# Nanobody substitutions against Saprospira LptC

The target is the LPS export ABC transporter periplasmic protein LptC from Saprospira.

Target sequence: MKYPLFLGLLLLFCACENSMQDVKRFEGMANSSVEEATEVEMLYSDSAVVRMRLQAPLMQEDRDEKEPKRIFPDGVEVEFYGRDKQISSQLTALYAEYSEKKRFIVLQDSVVIHNSQGEQLETEELFWDERKNEIYSDKFVKVTTPTEVMQGYGFRSDIEFKNWEIDSLSGIFESSSLLKNPEF

Starting nanobody, numbered sequentially rather than by an antibody scheme: QVQLVESGGGLAKPGGSLRLSCVATGTSFVSINMGWYRQAPGKDRELVAEIALDGSTDYADSVKGRFTISRDDAKNAVYLQMSDLKSEDTAVYYCNIFAVEYVGGRTHLSDYWGQGTRVTVSS

In silico complex, binder last:
């Protein structure tokens, strides 16, 4: 019988649990710690072409969580690159939090996006769904174009801020008069 | 703090139907992705279905065409309509909600799991 004790071998493994006390104590001592990095730069590429560059003064990461998160408590600056390898838009926020497992970013506090067409979005909170390459907000937004300033609630856009819309538009006024006569 | 309440599990015959429900309760959160996972005895937990905030869905191949996920954001609820049930659908089903929480004026990303509801399919 080449395998006469296969059941016995399983029972032997179960009996060896007696010696696990020191191992459990040692593993318990390897608890979570918050790791920090300063002056962080991240480059994201598709087929060896840089598509995005993120910069932050500080990044925090909790390694002990089942679902680790990256936190940018001192803000982020993100540059998006178009097909011509030039910056197509730039995003800044005073706070961000990233779940790599869910591929989702929340940006909060003084969120601003500029695109190469001279358009600017300002809001207090922006969601970035990395899986769909979409950004959106349910908050109040202000979009300034070369000709108009538009305000409302709700916003959706592609990641490069090229194709966007405001869900509930509440105000429009001319921006060309403001730009031409900058009293501000 | 978000809490999940699951319901709708139980015993079904092959070819039968069940509807699972999961309601998220709490204050100051937005449910981003909502979904159902399952774990059969001796197997790893697997994704069954997921629905995003925009309504887009993702299904495991083994349930496509038989199960339908939906969400009701006014109730913070996610549902799994299970039809044409098979014995291999027997498992504990877990609700999962990925949320943005607002704590002290700051956002936090959080991943919540239900305690599980048993589905048994047997003749």
């Amino acid at each position: 019988m080449k395998y006469p004790l296969f059941l016995g071998l399983l029972l032997l493994f179960c009996a060896c649990e007696n010696s696990m006390q020191d191992v459990k104590r040692f593993e318990g001592m390897a608890n979570s710690s918050v790791e920090e990095a300063t002056e962080v730069e991240m480059l994201y590429s598709d087929s060896a072409v840089v598509r995005m560059r993120l910069q932050a003064p500080l990044m925090q990461e909790d390694r002990d969580e089942k679902e680790p998160k990256r936190i940018f408590p001192d803000g982020v600056e993100v540059e998006f690159y178009g097909r011509d390898k030039q910056i197509s838009s730039q995003l800044t926020a005073l706070y961000a939090e990233y779940s790599e497992k869910k591929r989702f970013i929340v940006l909060q506090d003084s969120v601003v996006i500029h695109n190469s067409q001279g358009e600017q979005l300002e809001t207090e909170e922006l969601f970035w769904d990395e899986r769909k390459n979409e950004i959106y907000s349910d908050k109040f937004v202000k979009v300034t174009t070369p000709t108009e300033v538009m305000q409302g609630y709700g916003f959706r856009s592609d990641i490069e801020f090229k194709n966007w819309e405001i869900d509930s538009l509440s105000g429009i006024f001319e921006s060309s008069s403001l730009l031409k006569n900058p009293e501000f | 703090q978000v809490q999940l309440v699951e319901s709708g599990g139980g015993l079904a015959k092959p070819g039968g139907s069940l509807r699972l429900s999961c309601v998220a309760t709490g204050t100051s959160f937005v449910s981003i992705n909502m979904g159902w996972y399952r774990q059969a005895p001796g197997k790893d937990r697997e994704l069954v279905a997921e629905i995003a905030l925009d309504g887009s869905t993702d299904y495991a191949d083994s349930v496509k065409g038989r199960f339908t996920i939906s969400r009701d954001d006014a109730k913070n609820a996610v549902y799994l309509q299970m039809s044409d049930l098979k014995s291999e659908d027997t498992a504990v089903y877990y609700c999962n909600i990925f949320a943005v929480e607002y704590v002290g004026g700051r956002t936090h990303l959080s991943d919540y799991w239900g305690q599980g509801t048993r589905v048994t399919v047997s003749s």

All structures, and all gains, losses and ties in affinity, are computed rather than measured.

## CDR3 side chains and backbone

Trial 1 makes the substitution T107Y in the binder's CDR3, where the threonine packs against target V106 and Q108 and makes a backbone hydrogen bond to Q108. The variant comes out behind the starting design in the prediction. Y107 keeps the backbone bond and adds hydrogen bonds to target E125 and K139, but leaves V106. Binder I32 and L53 also lose their packing on target F127 and Y136, suggesting that the bulky ring disturbs neighbouring loops. The start remains the working design.

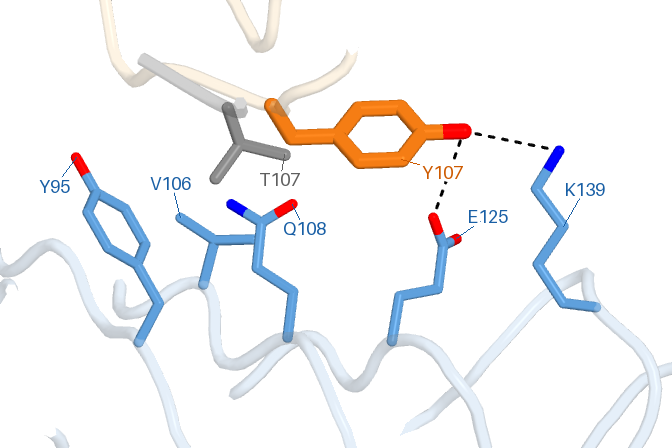
T107Y near target V106, Q108, E125 and K139, with the old side chain gray, the new one orange and target residues blue. Only one of the repeated predictions is pictured each time, with dashes for its possible hydrogen bonds; some don't hold up in repeat predictions, and the text doesn't count them.

Trial 2 pairs R106K with D111R. Binder R106 packs on target Y95 and hydrogen-bonds to Q108, while D111 forms a salt bridge with target K102 and lies against the like-charged E67. Predicted affinity decreases sharply, and the variant cannot be placed reliably on the target. Charge reversal beside K102 and loss of the arginine's guanidinium group are both plausible causes.

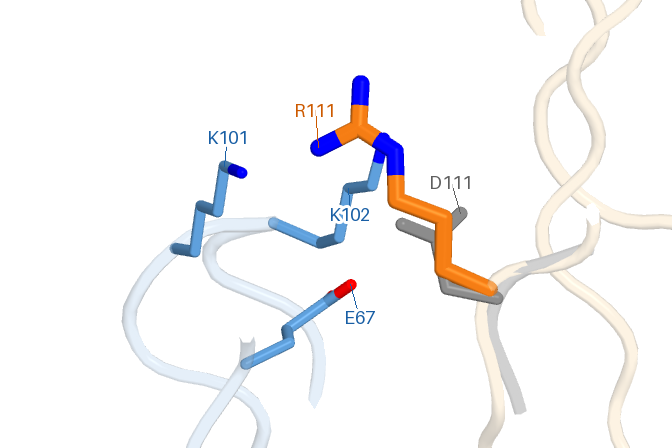
D111R, overlaid on the working design, with target E67, K101 and K102.

Trial 3 tests L109M. The binder's leucine sits among target E97, Y98, S99, F104 and V106, and its backbone hydrogen-bonds to K69 and E97. The substitution is expected to reduce affinity greatly. Methionine touches the same patch, but the backbone bonds disappear, as does the salt bridge from binder E50 to target R131. Leucine's particular shape probably helps seat the loop, so hydrophobicity alone is not enough.

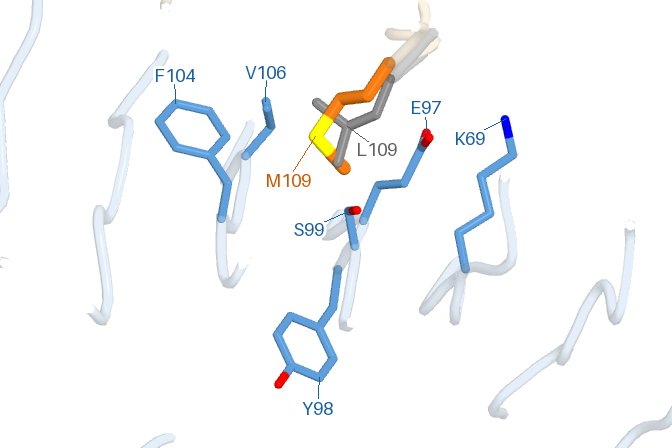
L109M among target K69, E97, Y98, S99, F104 and V106.

## Polar contacts of CDR2 and CDR3

Trial 4 combines D54G in CDR2 with Y102F in CDR3. Binder D54 forms a salt bridge with target K132, close to the acidic E134, and binder Y102 packs on and hydrogen-bonds to target E125. The pair comes out far behind in the prediction, with no dependable binding arrangement. Glycine removes a charge and phenylalanine removes a hydrogen-bonding hydroxyl; their effects cannot be separated here.

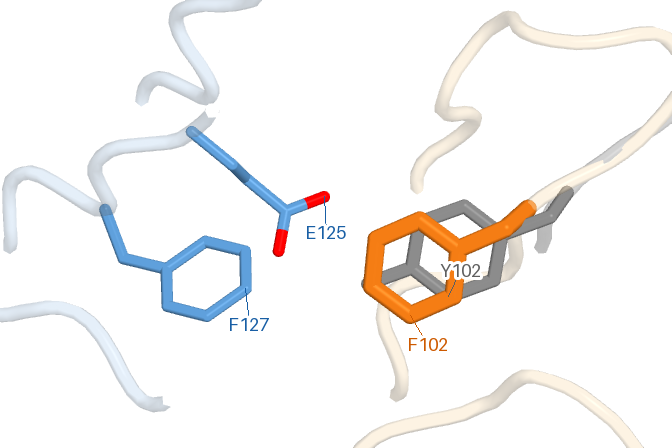
Y102F beside target E125 and F127.

Trial 5 introduces S56N and R106G. The binder's serine hydrogen-bonds to target K132, and its arginine contacts target Y95 and Q108. A large decrease in predicted affinity follows. N56 only grazes K132, and G106 has no lasting contact. Binder G105 and T107 also lose their backbone bonds to Q108, although T107 gains another hydrogen bond to it. A second consecutive glycine may loosen this stretch, but S56N could contribute too.

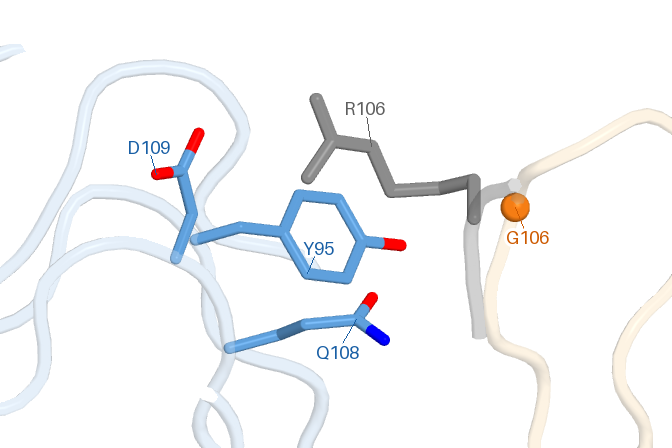
R106G near target Y95, Q108 and D109.

In trial 6, Y102F accompanies R106E, altering the binder residues that hydrogen-bond to target E125 and Q108. Together they are expected to reduce affinity severely, and no trustworthy complex emerges. Besides the missing hydroxyl, a glutamate near target D109 could be unfavorable, although neither explanation is tested alone.

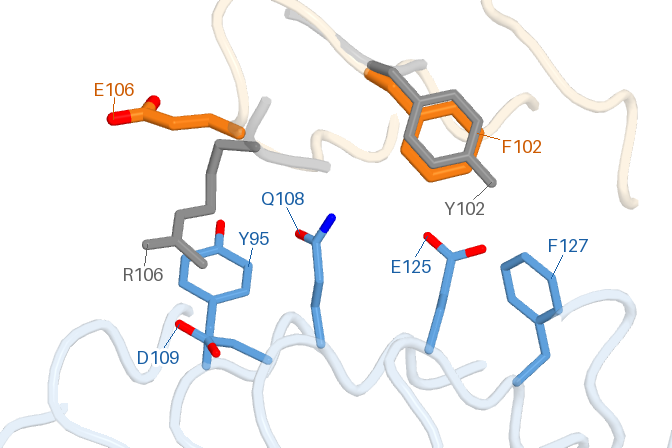
Y102F and R106E with target Y95, Q108, D109, E125 and F127.

Trial 7 makes the single substitution D54N at the binder aspartate that pairs with target K132 near E134. Predicted affinity is essentially unchanged, and the working design keeps D54. Asparagine gives up the salt bridge and hydrogen-bonds to E134, while binder S56 loses its bond to K132 and several CDR3 bonds rearrange. Relief of repulsion may offset the lost attraction.

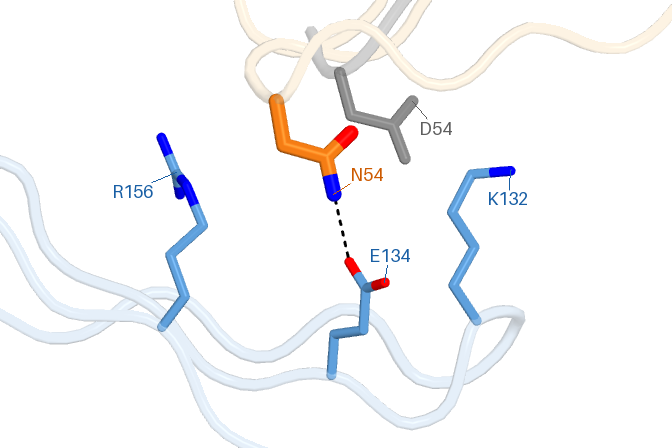
D54N with target K132, E134 and R156.

Trial 8 joins T107R to D111N. Binder T107 rests on target V106 and Q108, and D111 lies between target E67 and K102. In the prediction, this variant comes out far behind. R107 gains salt bridges to target E125 and D138 but approaches the positive K139, while N111 retains only marginal contact. As with T107Y, packing on target V106, F127 and Y136 by binder positions 107, 32 and 53 is lost. Bulk at 107 and the missing K102 salt bridge may both matter.

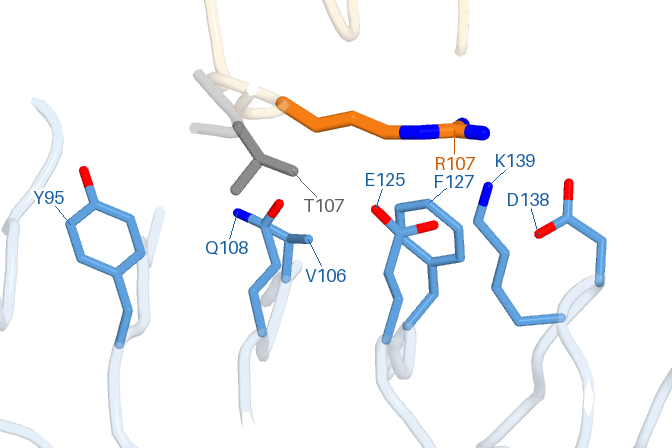
T107R near target V106, Q108, E125, F127, D138 and K139.

## The aromatic surface and its charged rim

Trial 9 brings together V30I in CDR1 and L53R in CDR2. Binder V30 has no persistent target contact, and L53 packs on target Y136. Predicted affinity increases, and both substitutions enter the working design. R53 forms a salt bridge with target D138, which I30 just brushes. Binder H108 gains packing and a hydrogen bond with target E97, while I32 loses contact with F127. The new charge pair is an attractive explanation, but neither substitution is tested separately.

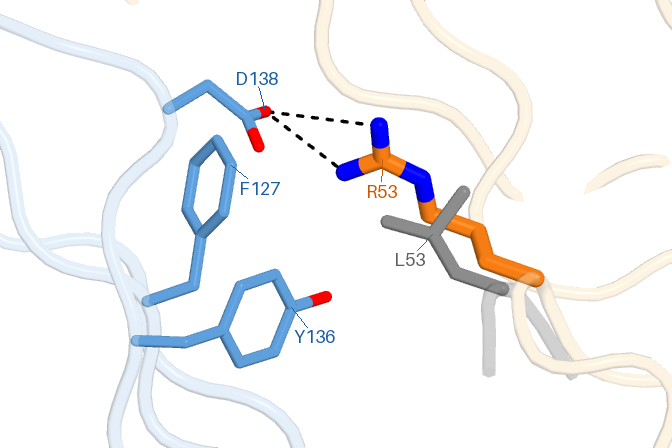
L53R beside target F127, Y136 and D138.

Trial 10 applies G105Y and D111T. The binder's glycine makes a backbone hydrogen bond to target Q108, and the aspartate pairs with target K102. The variant comes out behind the new working design in the prediction. It binds differently in the model: T111 packs on target Y44 and makes backbone bonds with S45 and S47, while Y105 has only faint contacts. Restricting the glycine's backbone freedom or removing the salt bridge could each disfavor the original arrangement.

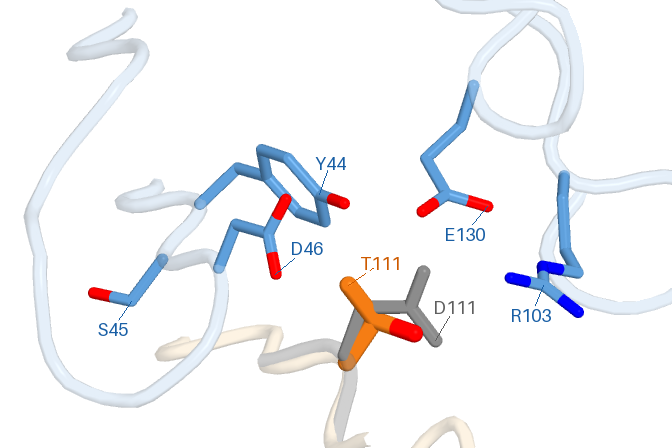
D111T, with the earlier binder overlaid, near target Y44, S45 and D46.

Trial 11 changes CDR1 through I30M and I32L. Binder I30 lightly contacts target D138, and I32 packs on target F104. These substitutions are expected to reduce affinity. M30 reaches target F127 and L32 still packs on F104, while binder D54 again lies close to target E134. That repulsion or the loss of β-branching might matter, but the contacts offer no clear explanation.

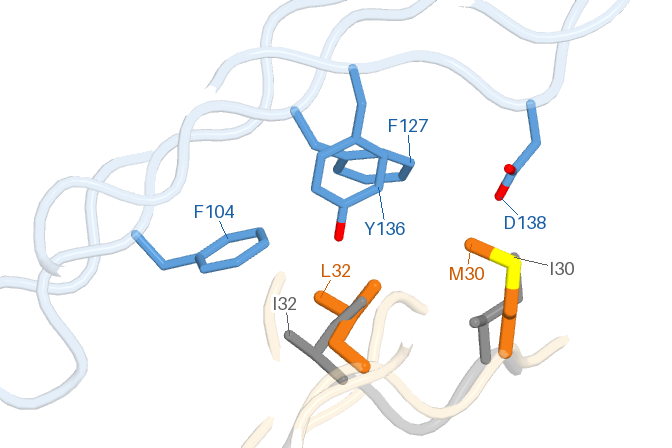
I30M and I32L with target F104, F127, Y136 and D138.

Trial 12 couples D54E with F98R. Binder D54 pairs with target K132, and F98, in CDR3, packs on target S99, K102 and F104. Predicted affinity decreases steeply, leaving no credible docked structure. Since position 54 tolerates asparagine, suspicion falls on exchanging an aromatic ring for a positive charge beside K102, though D54E is not excluded.

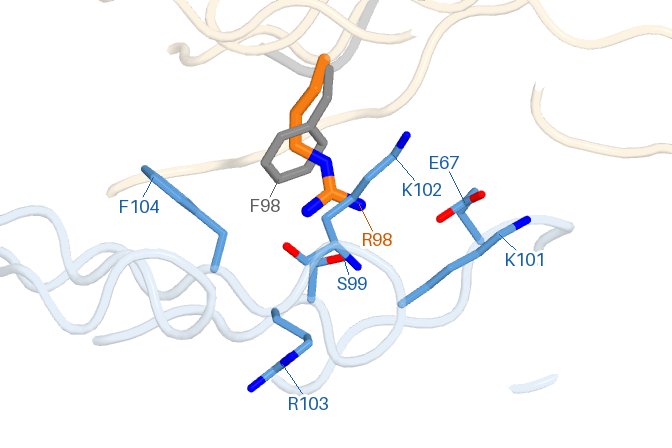
F98R, overlaid on the working design, near target S99, K101, K102 and F104.

## The CDR3 patch and the CDR2 edge

Trial 13 tests L109R at the binder leucine that rests on target Y98, F104, V106 and their neighbours. The prediction puts the variant far behind. The nanobody adopts another binding mode, with R109 forming a salt bridge to target E119 and backbone bonding to W164. A long, charged side chain presumably fits poorly where leucine packs.

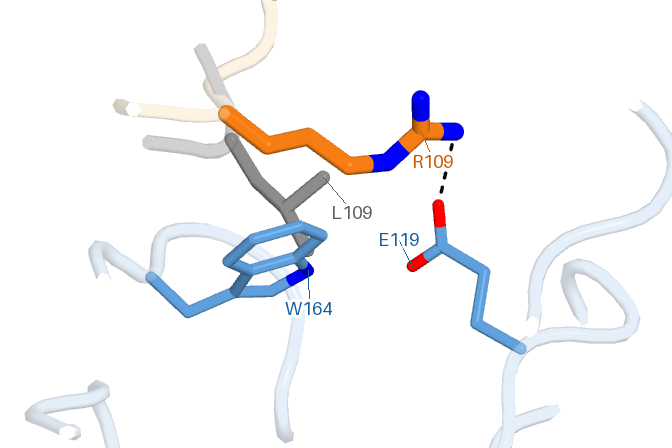
L109R, with the earlier binder overlaid, beside target E119 and W164.

Trial 14 makes T107A. In the working design, this binder threonine packs on target V106 and bonds to Q108 through both backbone and side chain. The substitution is expected to enhance affinity and is carried forward. Alanine retains the packing and backbone bond, losing only the side-chain bond. Taken with the tyrosine and arginine variants, this suggests that a small residue lets the loop sit comfortably against the target's strand.

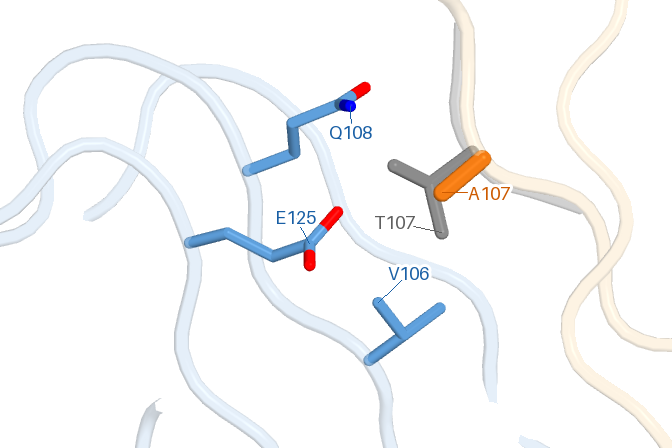
T107A, with the earlier binder overlaid, beside target V106, Q108 and E125.

Trial 15 combines Y102N and L109V. Binder Y102 engages target E125, and L109 covers the patch around target F104. Predicted affinity decreases substantially. N102 hardly reaches E125; V109 keeps its backbone bonds but loses target Y98 and S99, and binder G105 loses its bond to Q108. Both side chains may be too short, and their shares of the loss are unknown.

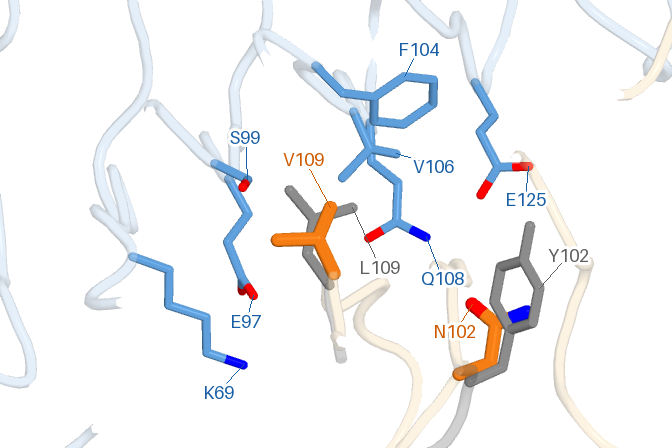
L109V and Y102N with target E97, S99, F104, V106, Q108 and E125.

Trial 16 reverses a charge with D54R, at the binder aspartate between target K132 and E134. The variant comes out about level in the prediction, so D54 stays. The nanobody shifts: R54 packs on target Y136 and the like-charged R156 and forms a salt bridge with D167, while binder D58 takes up K132. The mixed charges here apparently offer alternative partners.

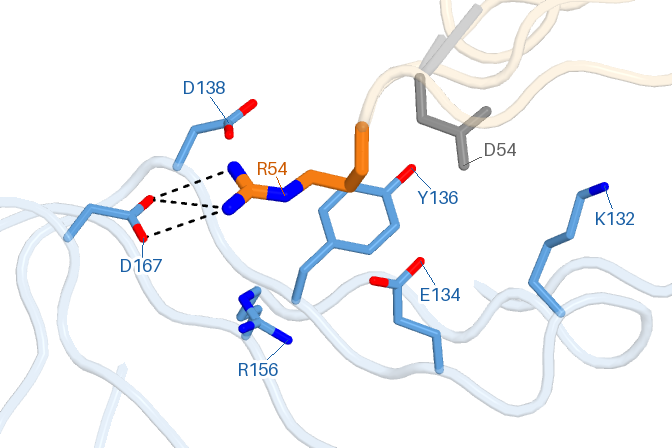
D54R among target K132, E134, Y136, R156 and D167.

## What LptC wants from a binder

The best design, from trial 14, carries V30I, L53R and T107A. It comes out far ahead of the start in the prediction, with a confidently modelled interface.

Its sequence: QVQLVESGGGLAKPGGSLRLSCVATGTSFISINMGWYRQAPGKDRELVAEIARDGSTDYADSVKGRFTISRDDAKNAVYLQMSDLKSEDTAVYYCNIFAVEYVGGRAHLSDYWGQGTRVTVSS

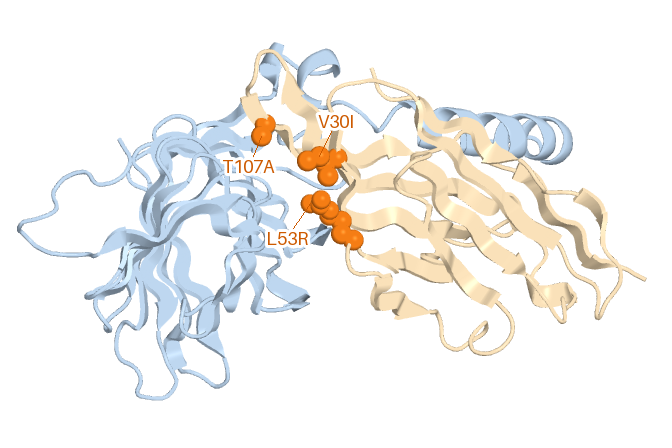
The final complex, with the target pale blue, the binder pale orange and side chains that differ from the start as orange spheres.

The predictions favor a CDR3 lying closely along the target's strands. Leucine at binder position 109 covers the patch around target F104 and V106, with backbone bonds to K69 and E97, and a small alanine at 107 preserves the backbone bond to Q108. Binder F98 and I32 add hydrophobic packing on target F104, and V100 and I30 on F127.

Around this core, the favored design places binder R53 against target D138, Y102 against E125, R106 against Y95 and Q108, and D111 against K102. These side chains, along with F98 and G105, are worth preserving, although their importance is inferred from paired substitutions. Position 54 is more permissive, accepting aspartate, asparagine or arginine with similar predicted affinity.

The predictions argue against bulk at 107, replacing leucine at 109 even with methionine, and adding polar contacts at the expense of existing packing and backbone bonds.